# Reading a minibinder's interface with gldH

An arginine sits on a loop of the gliding motility lipoprotein gldH from Candidatus Ornithobacterium hominis, beside strands bearing a mix of hydrophobic and acidic side chains. This surface is the target of a 92-residue minibinder, which meets it with helix 1, helix 4 and a long C-terminal loop. Every structure and binding effect described here is computed, and none is measured.

Target sequence: MRTKKLIFIIFVFCFFSCQSCEEKENFYKNSKNINSEWMLNDTVKFEFLGNQMRNQYNIFFILRNNNEYPYRNIYLLTKLKTPKGEEKIDTLEYQLAKASGEWLGDGMGAVKQNKLVYKSSIALRDSGDYQIQITHGMRDEKLKGIEGVSLLIDEIKNDK

Starting binder: MSERERRAQLRAFRRALRSRGVGRDEEATLRAVEEAVSDPDERRRLKRYVRAFNADGGASLSPEEQVEFIQLMKRNRVEGPGAVAPDEVDAE

Here is the predicted structure of the unmutated complex.
């Protein structure tokens, strides 16, 4: 009798402790290594399939820098190509360090991860392959200190 | 695309070109283009972009033209007068 009540109380307590657990699954995630030598004409490319549903998506870059990166900011030159051949071209600027020189990215080692917003609340409704191309817009011919770039796409679920 | 995103992209473009010395002295920048760019078509396009930047900060340029502007400056190693290095992390 007491043992069953104690087990029930512990079980209910554990149940309340886990009610906020929610796993997110990415619509798309892929990574490309640059290995700290990003040439002015090196293009990072990601391809993904569109979804004909009426969902919206957030698109992020995960930029990985090490301590060889010499600047507090980075310019990225981007192209989004749709399956229909439309191209959307952007110039983007992101901060990677505070004015003090402290890195903004997360990580316990020499490599910092920066989650950078690329697109917010966009539709990917065309059937077929989308492509995102990324080059750096810094003055350097060979840009040191970028280990790699990942593309992360999350679905925004509005219809419940 | 949102208006905030469009304004942010235009600001990033302008900052990238100003760091290369564009916008301070149009005639000096045009001379730098003439001296550095050997391909006649690239030279003509880049001069047009420099003039647009000095007229309206490049607001009349399409996003495609804005990126090409940066790429042509970079590929031909063109800098206007008063070009500054990007903000560096390793001060001193």
């Amino acid at each position: 009798m007491r043992t069953k009540k104690l087990i029930f109380i512990i079980f209910v307590f554990c149940f309340f402790s886990c009610q906020s657990c929610e796993e997110k699954e990415n619509f798309y995630k892929n990574s490309k290594n640059i290995n700290s030598e990003w040439m002015l004409n090196d293009t990072v490319k990601f391809e993904f399939l569109g979804n004909q549903m009426r969902n919206q998506y957030n698109i992020f870059f995960i930029l990985r820098n090490n301590n060889e990166y010499p600047y507090r900011n980075i310019y990225l030159l981007t192209k989004l190509k749709t399956p229909k051949g439309e191209e959307k071209i952007d110039t983007l600027e992101y901060q990677l360090a505070k004015a003090s020189g402290e890195w903004l990215g997360d990580g316990m080692g020499a490599v910092k991860q920066n989650k950078l917003v690329y697109k917010s609340s966009i539709a990917l409704r065309d059937s077929g392959d989308y492509q995102i191309q990324i080059t750096h817009g810094m003055r350097d011919e060979k840009l040191k200190g970028i280990e790699g770039v990942s593309l992360l796409i999350d679905e925004i679920k509005n219809d419940k | 695309m949102s208006e905030r995103e469009r304004r942010a992209q235009l600001r990033a473009f302008r900052r990238a070109l100003r760091s290369r010395g564009v916008g301070r002295d149009e005639e000096a920048t045009l001379r730098a283009v003439e001296e550095a760019v050997s391909d006649p078509d690239e030279r003509r396009r880049l001069k047009r972009y420099v003039r647009a930047f000095n007229a309206d900060g490049g607001a009349s340029l399409s996003p495609e033209e804005q990126v090409e502007f940066i790429q042509l400056m970079k590929r031909n190693r063109v800098e206007g007068p008063g070009a500054v290095a990007p903000d560096e992390v390793d001060a001193e």

Edits always refer to binder residues. Each trial is made on, and compared with, the incumbent, meaning the best design so far.

## Trial 1: V67L + D87E

What happens when a helix 4 valine and a loop aspartate both lengthen?

Result: The variant is a far poorer predicted binder. In the incumbent, V67 rests against target L77 and I89, while D87 holds target R72 through a salt bridge and a backbone hydrogen bond. The variant has no reliable modelled placement, and this trial alone cannot separate the edits.

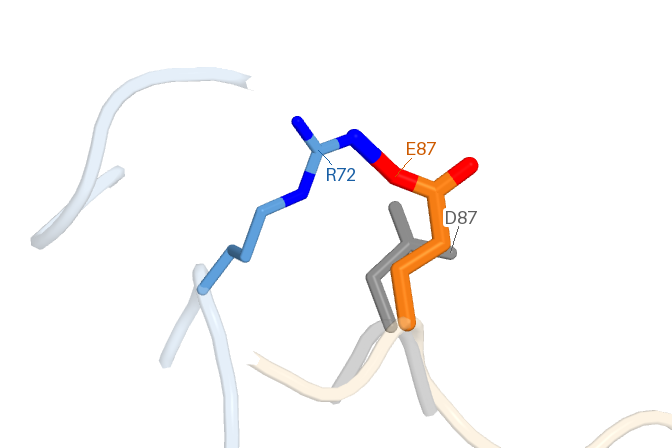
D87E is shown by target R72, with the old side chain gray, the new one orange and target residues blue. Here and below, any dashes link polar atoms that lie close in one sampled model; some don't hold up in repeat predictions, and the text doesn't count them.

## Trial 2: R77K

Can lysine stand in for this loop arginine?

Result: Predicted binding is essentially unchanged. Both side chains form a salt bridge with target E141, suggesting that either positive group serves. The incumbent stays.

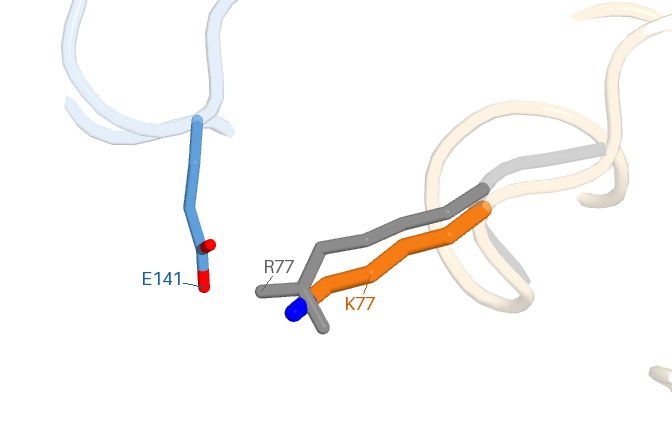
R77K is shown with target E141.

## Trial 3: A12I + V84T

What follows from more bulk on helix 1 and a hydroxyl in the loop?

Result: The pair is expected to hurt greatly. Binder A12 lies against target T91 and L92, and V84 hydrogen-bonds to target R139 through its backbone. Isoleucine may crowd a space suited to alanine, or threonine may unsettle the loop. With the variant's position uncertain, neither explanation is established.

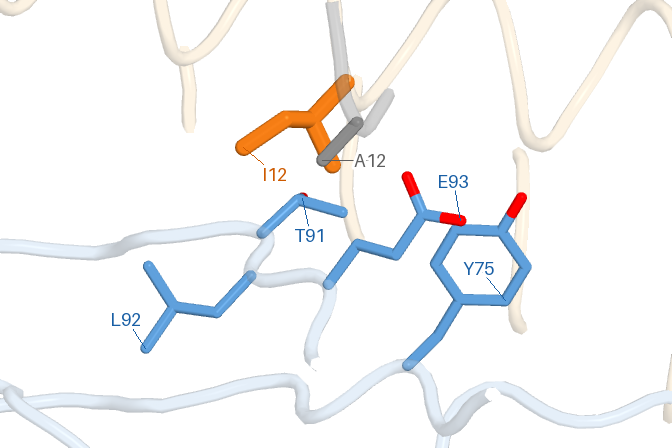
A12I is shown with target Y75, T91, L92 and E93.

## Trial 4: E79R

How does reversing this loop charge affect the design?

Result: It becomes a much poorer predicted binder. Binder E79 forms a salt bridge with target R139. Arginine cannot supply that pairing and may add repulsion, though the variant yields no trustworthy complex to inspect.

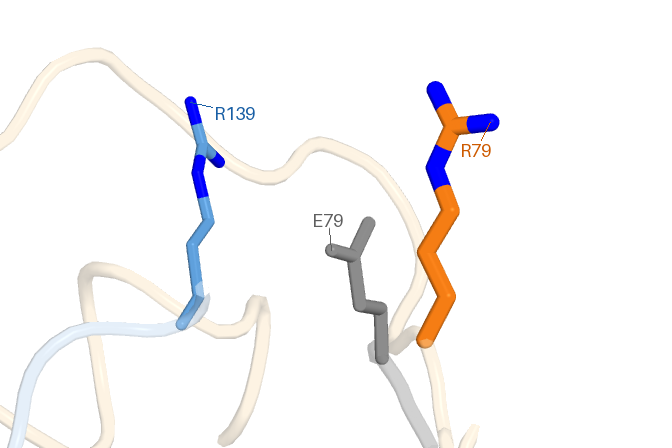
E79R is shown with target R139.

## Trial 5: R20K

Are arginine and lysine interchangeable on helix 1?

Result: This swap is expected to hurt badly. Binder R20 lies along target R139 and hydrogen-bonds to the backbone of target G137 and M138. The variant cannot be placed with confidence. Lysine keeps the charge, so arginine's longer reach and broad array of hydrogen-bond donors are probably what matter.

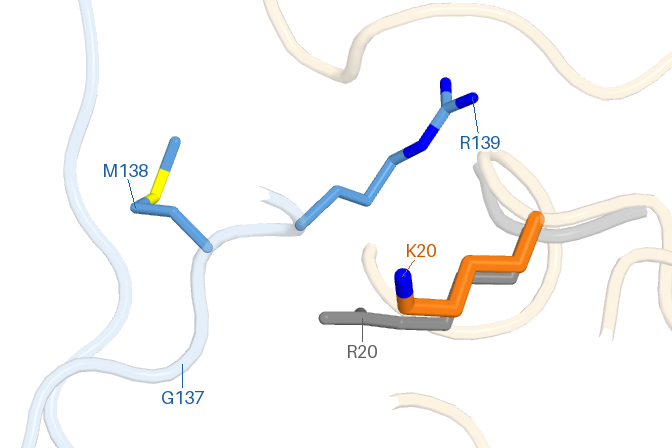
R20K, laid onto the incumbent's pose, is shown with target G137, M138 and R139.

## Trial 6: F13I + K74R

What if helix 1 gives up an aromatic ring while helix 4 gains an arginine?

Result: A far poorer predicted binder emerges. Binder F13 contacts target T91, while K74 touches target L40 and hydrogen-bonds to the backbone of target H136. Isoleucine might fill the ring's space badly, or arginine might not fit where lysine does. No dependable arrangement is found, and either edit could be responsible.

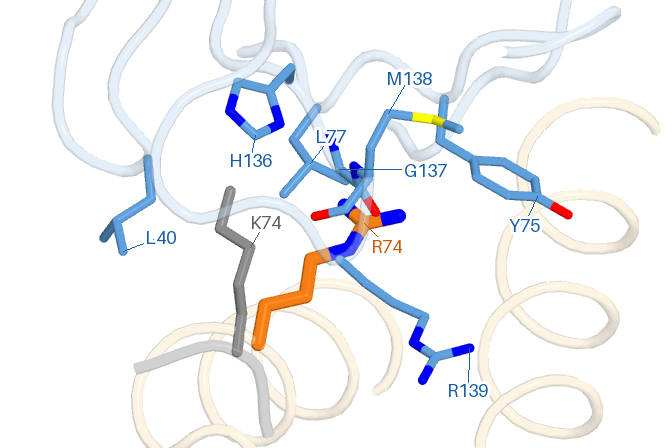
K74R, laid onto the incumbent's pose, is shown with target L40, Y75, L77 and H136 through R139.

## Trial 7: D87E

What does the longer loop acid do by itself?

Result: It is expected to make no real difference. The new glutamate retains the salt bridge, backbone hydrogen bond and packing with target R72. This points to V67L, alone or in combination, as the trouble in trial 1, perhaps because leucine fits poorly against target L77 and I89. The incumbent keeps D87.

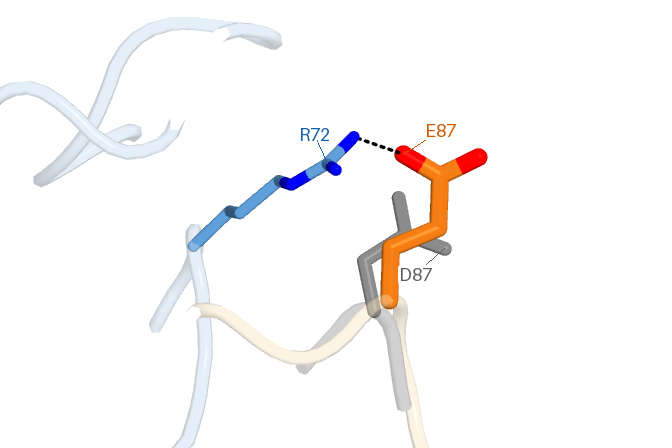
D87E is shown with target R72.

## Trial 8: R15E

What comes of turning this helix 1 arginine into an acid?

Result: The edit is expected to hurt. Binder R15 lies against target Y75 and forms a salt bridge with target E93. Glutamate would replace that attraction with like charges, a plausible explanation that the variant's uncertain placement cannot confirm.

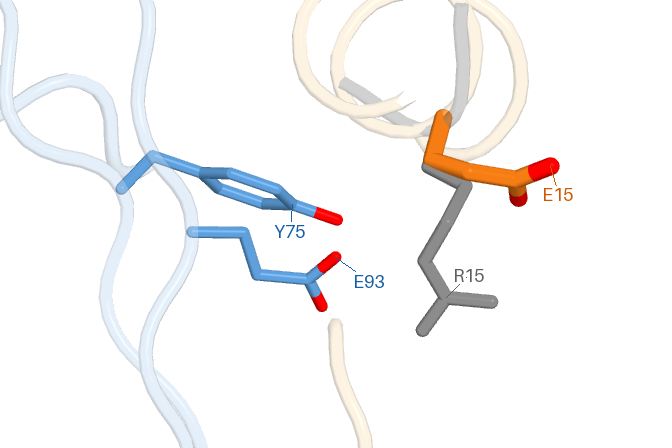
R15E is shown with target Y75 and E93.

## Trial 9: E79Y

Can a neutral aromatic residue replace the loop glutamate?

Result: Tyrosine makes a far poorer predicted binder. A ring can stack against arginine, but no convincing complex forms here. Since neutral and positive replacements both fare badly, the loss of the salt bridge to target R139 is a likelier shared cause than repulsion.

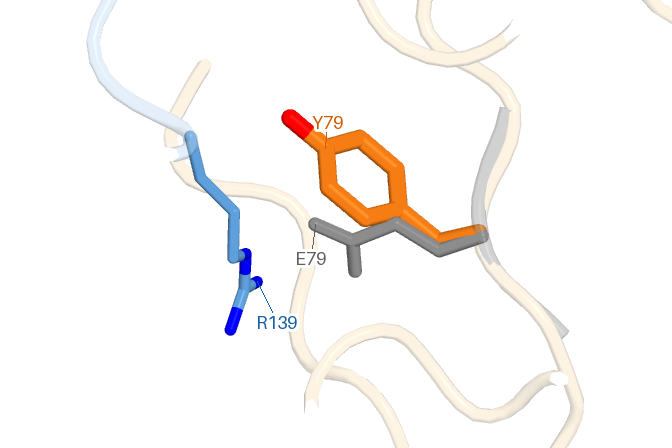
E79Y, laid onto the incumbent's pose, is shown with target R139.

## Trial 10: R15E + E79W

How does an acid on helix 1 combine with tryptophan in the loop?

Result: Together they are expected to hurt severely. The edits remove the binder's charged partners for target E93 and R139, and the binding geometry is unresolved. R15E is already unfavorable alone, so tryptophan's share is unknown, although the outcome fits the other substitutions at position 79.

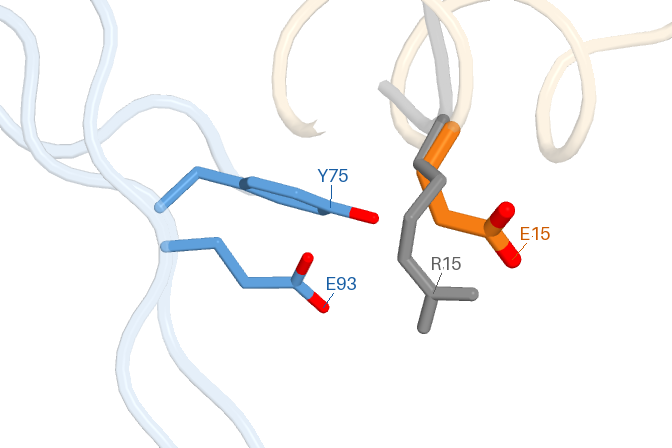
R15E, laid onto the incumbent's pose, is shown with target Y75 and E93.

## Trial 11: D87Q

Does loop position 87 need its charge?

Result: Predicted binding stays about level. Glutamine gives up the aspartate's contacts with target R72 and only grazes target P70, Y71 and N73. That salt bridge therefore seems dispensable here, a reminder that visible contacts differ in importance. The incumbent stands.

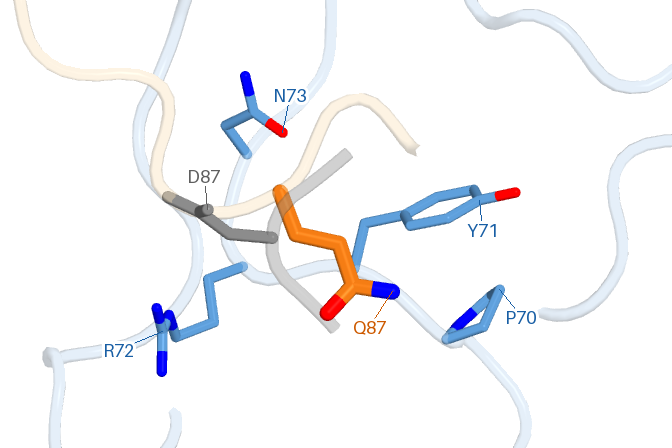
D87Q is shown with target P70, Y71, R72 and N73.

## Trial 12: D90E

What is the effect of lengthening an acid near the binder's C-terminus?

Result: The edit is expected neither to help nor to hurt. Neither side chain makes lasting contact with the target, which probably explains the indifference. The edit is not kept.

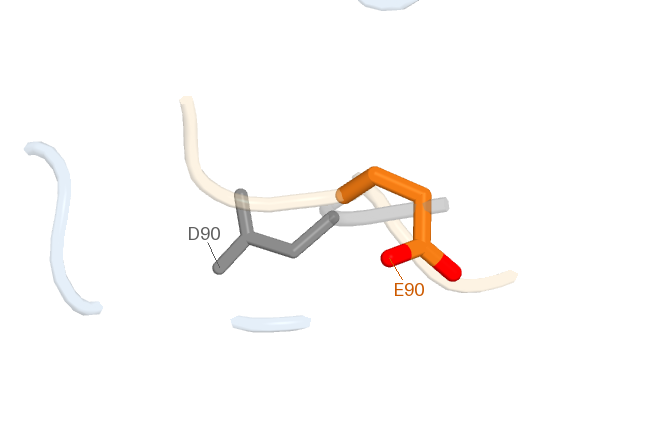
D90E is shown with no target residue close enough to draw.

## Trial 13: Q9N

What does a shorter amide on helix 1 do?

Result: The variant is a far better predicted binder and becomes the incumbent. Binder Q9 hydrogen-bonds to target D90 and touches both D90 and L92. Asparagine keeps the D90 interactions but loses the L92 contact. A shorter, less flexible side chain may hold its hydrogen bond more easily, but the contacts alone do not explain so large a gain.

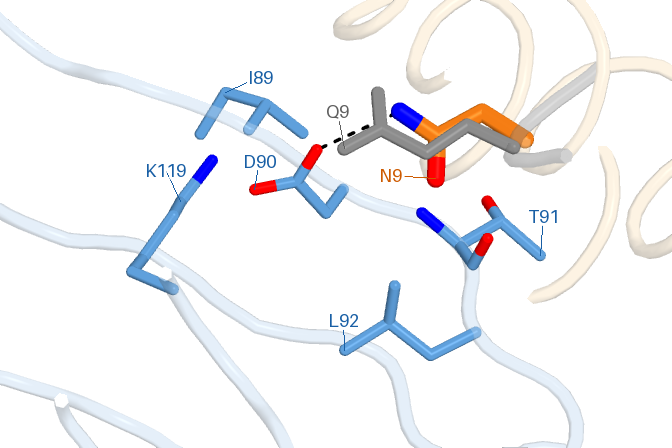
Q9N is shown with target I89, D90, T91, L92 and K119.

## Trial 14: A16V + G82Y

With Q9N in place, what follows from enlarging small residues on helix 1 and in the loop?

Result: The pair is expected to help greatly, and both edits are carried forward. Valine meets target Y75, as alanine does, and may cover the ring more fully. Position 82 has no persistent target contact before or after, though replacing glycine could stiffen the loop.

The interface also shifts elsewhere. Binder R11 gains a salt bridge to target E93, and the P86 backbone gains hydrogen bonds to target N73 and Y75. Meanwhile, binder R20 loses its hydrogen bond to target M138, V67 leaves target L77, and D87 loses its backbone-to-backbone bond with target R72. Neither edit can be credited alone.

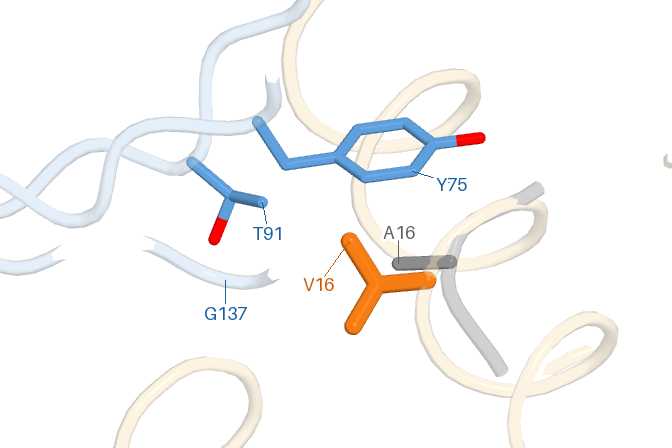
A16V is shown with target Y75, T91 and G137.

## Trial 15: R15M + E88D

What happens with methionine on helix 1 and a shorter acid in the loop?

Result: This is a much poorer predicted binder. Methionine still touches target Y75 but loses the salt bridge to target E93. Binder E88 pairs with target R72 in the incumbent, whereas the shorter aspartate finds no steady partner. Elsewhere, binder A12 trades target E93 for Y75, R20 loses contact with target R139, and P86 loses its bond to target N73. The lost charge pairs are plausible causes, but their shares cannot be separated.

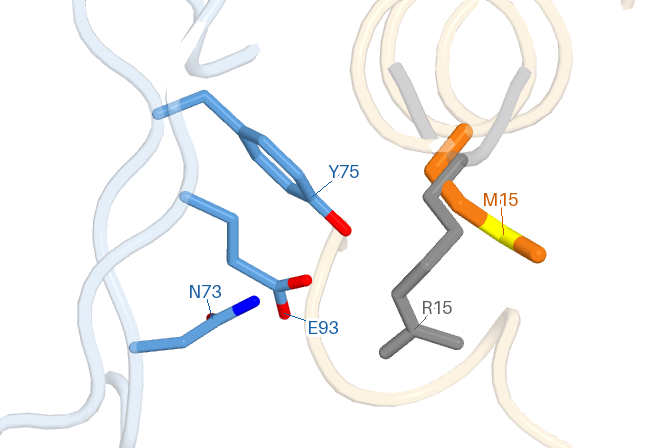
R15M is shown with target N73, Y75 and E93.

## The best design

The best design overall comes from trial 14 and carries Q9N + A16V + G82Y. It is a far better predicted binder than the start, with a confidently modelled interface.

Final binder: MSERERRANLRAFRRVLRSRGVGRDEEATLRAVEEAVSDPDERRRLKRYVRAFNADGGASLSPEEQVEFIQLMKRNRVEGPYAVAPDEVDAE

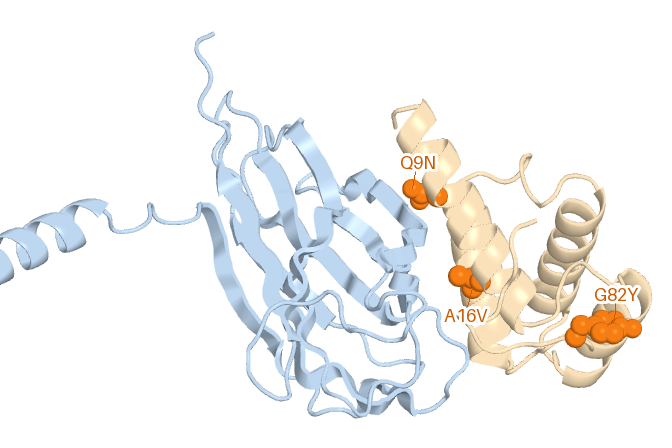
The whole final complex is shown with the target pale blue, the binder pale orange and the side chains that differ from the start as orange spheres.

## What this target wants

Along the target's strands, the predictions favor a short amide at binder position 9, beside target D90, and arginine at 15, beside target Y75 and E93. Binder A12, F13, V16 and V67 supply hydrophobic contact, with V16 supported only together with Y82.

At the target loop carrying R139, they favor glutamate at binder position 79 and arginine over lysine at 20. Either arginine or lysine at binder position 77 suits target E141. Binder positions 87 and 90 tolerate the substitutions tried singly.

The predictions argue against removing the acid at binder position 79, reversing the charge at 15 or placing lysine at 20. V67L is suspect by inference, while A12I + V84T, F13I + K74R and R15M + E88D are disfavored as pairs.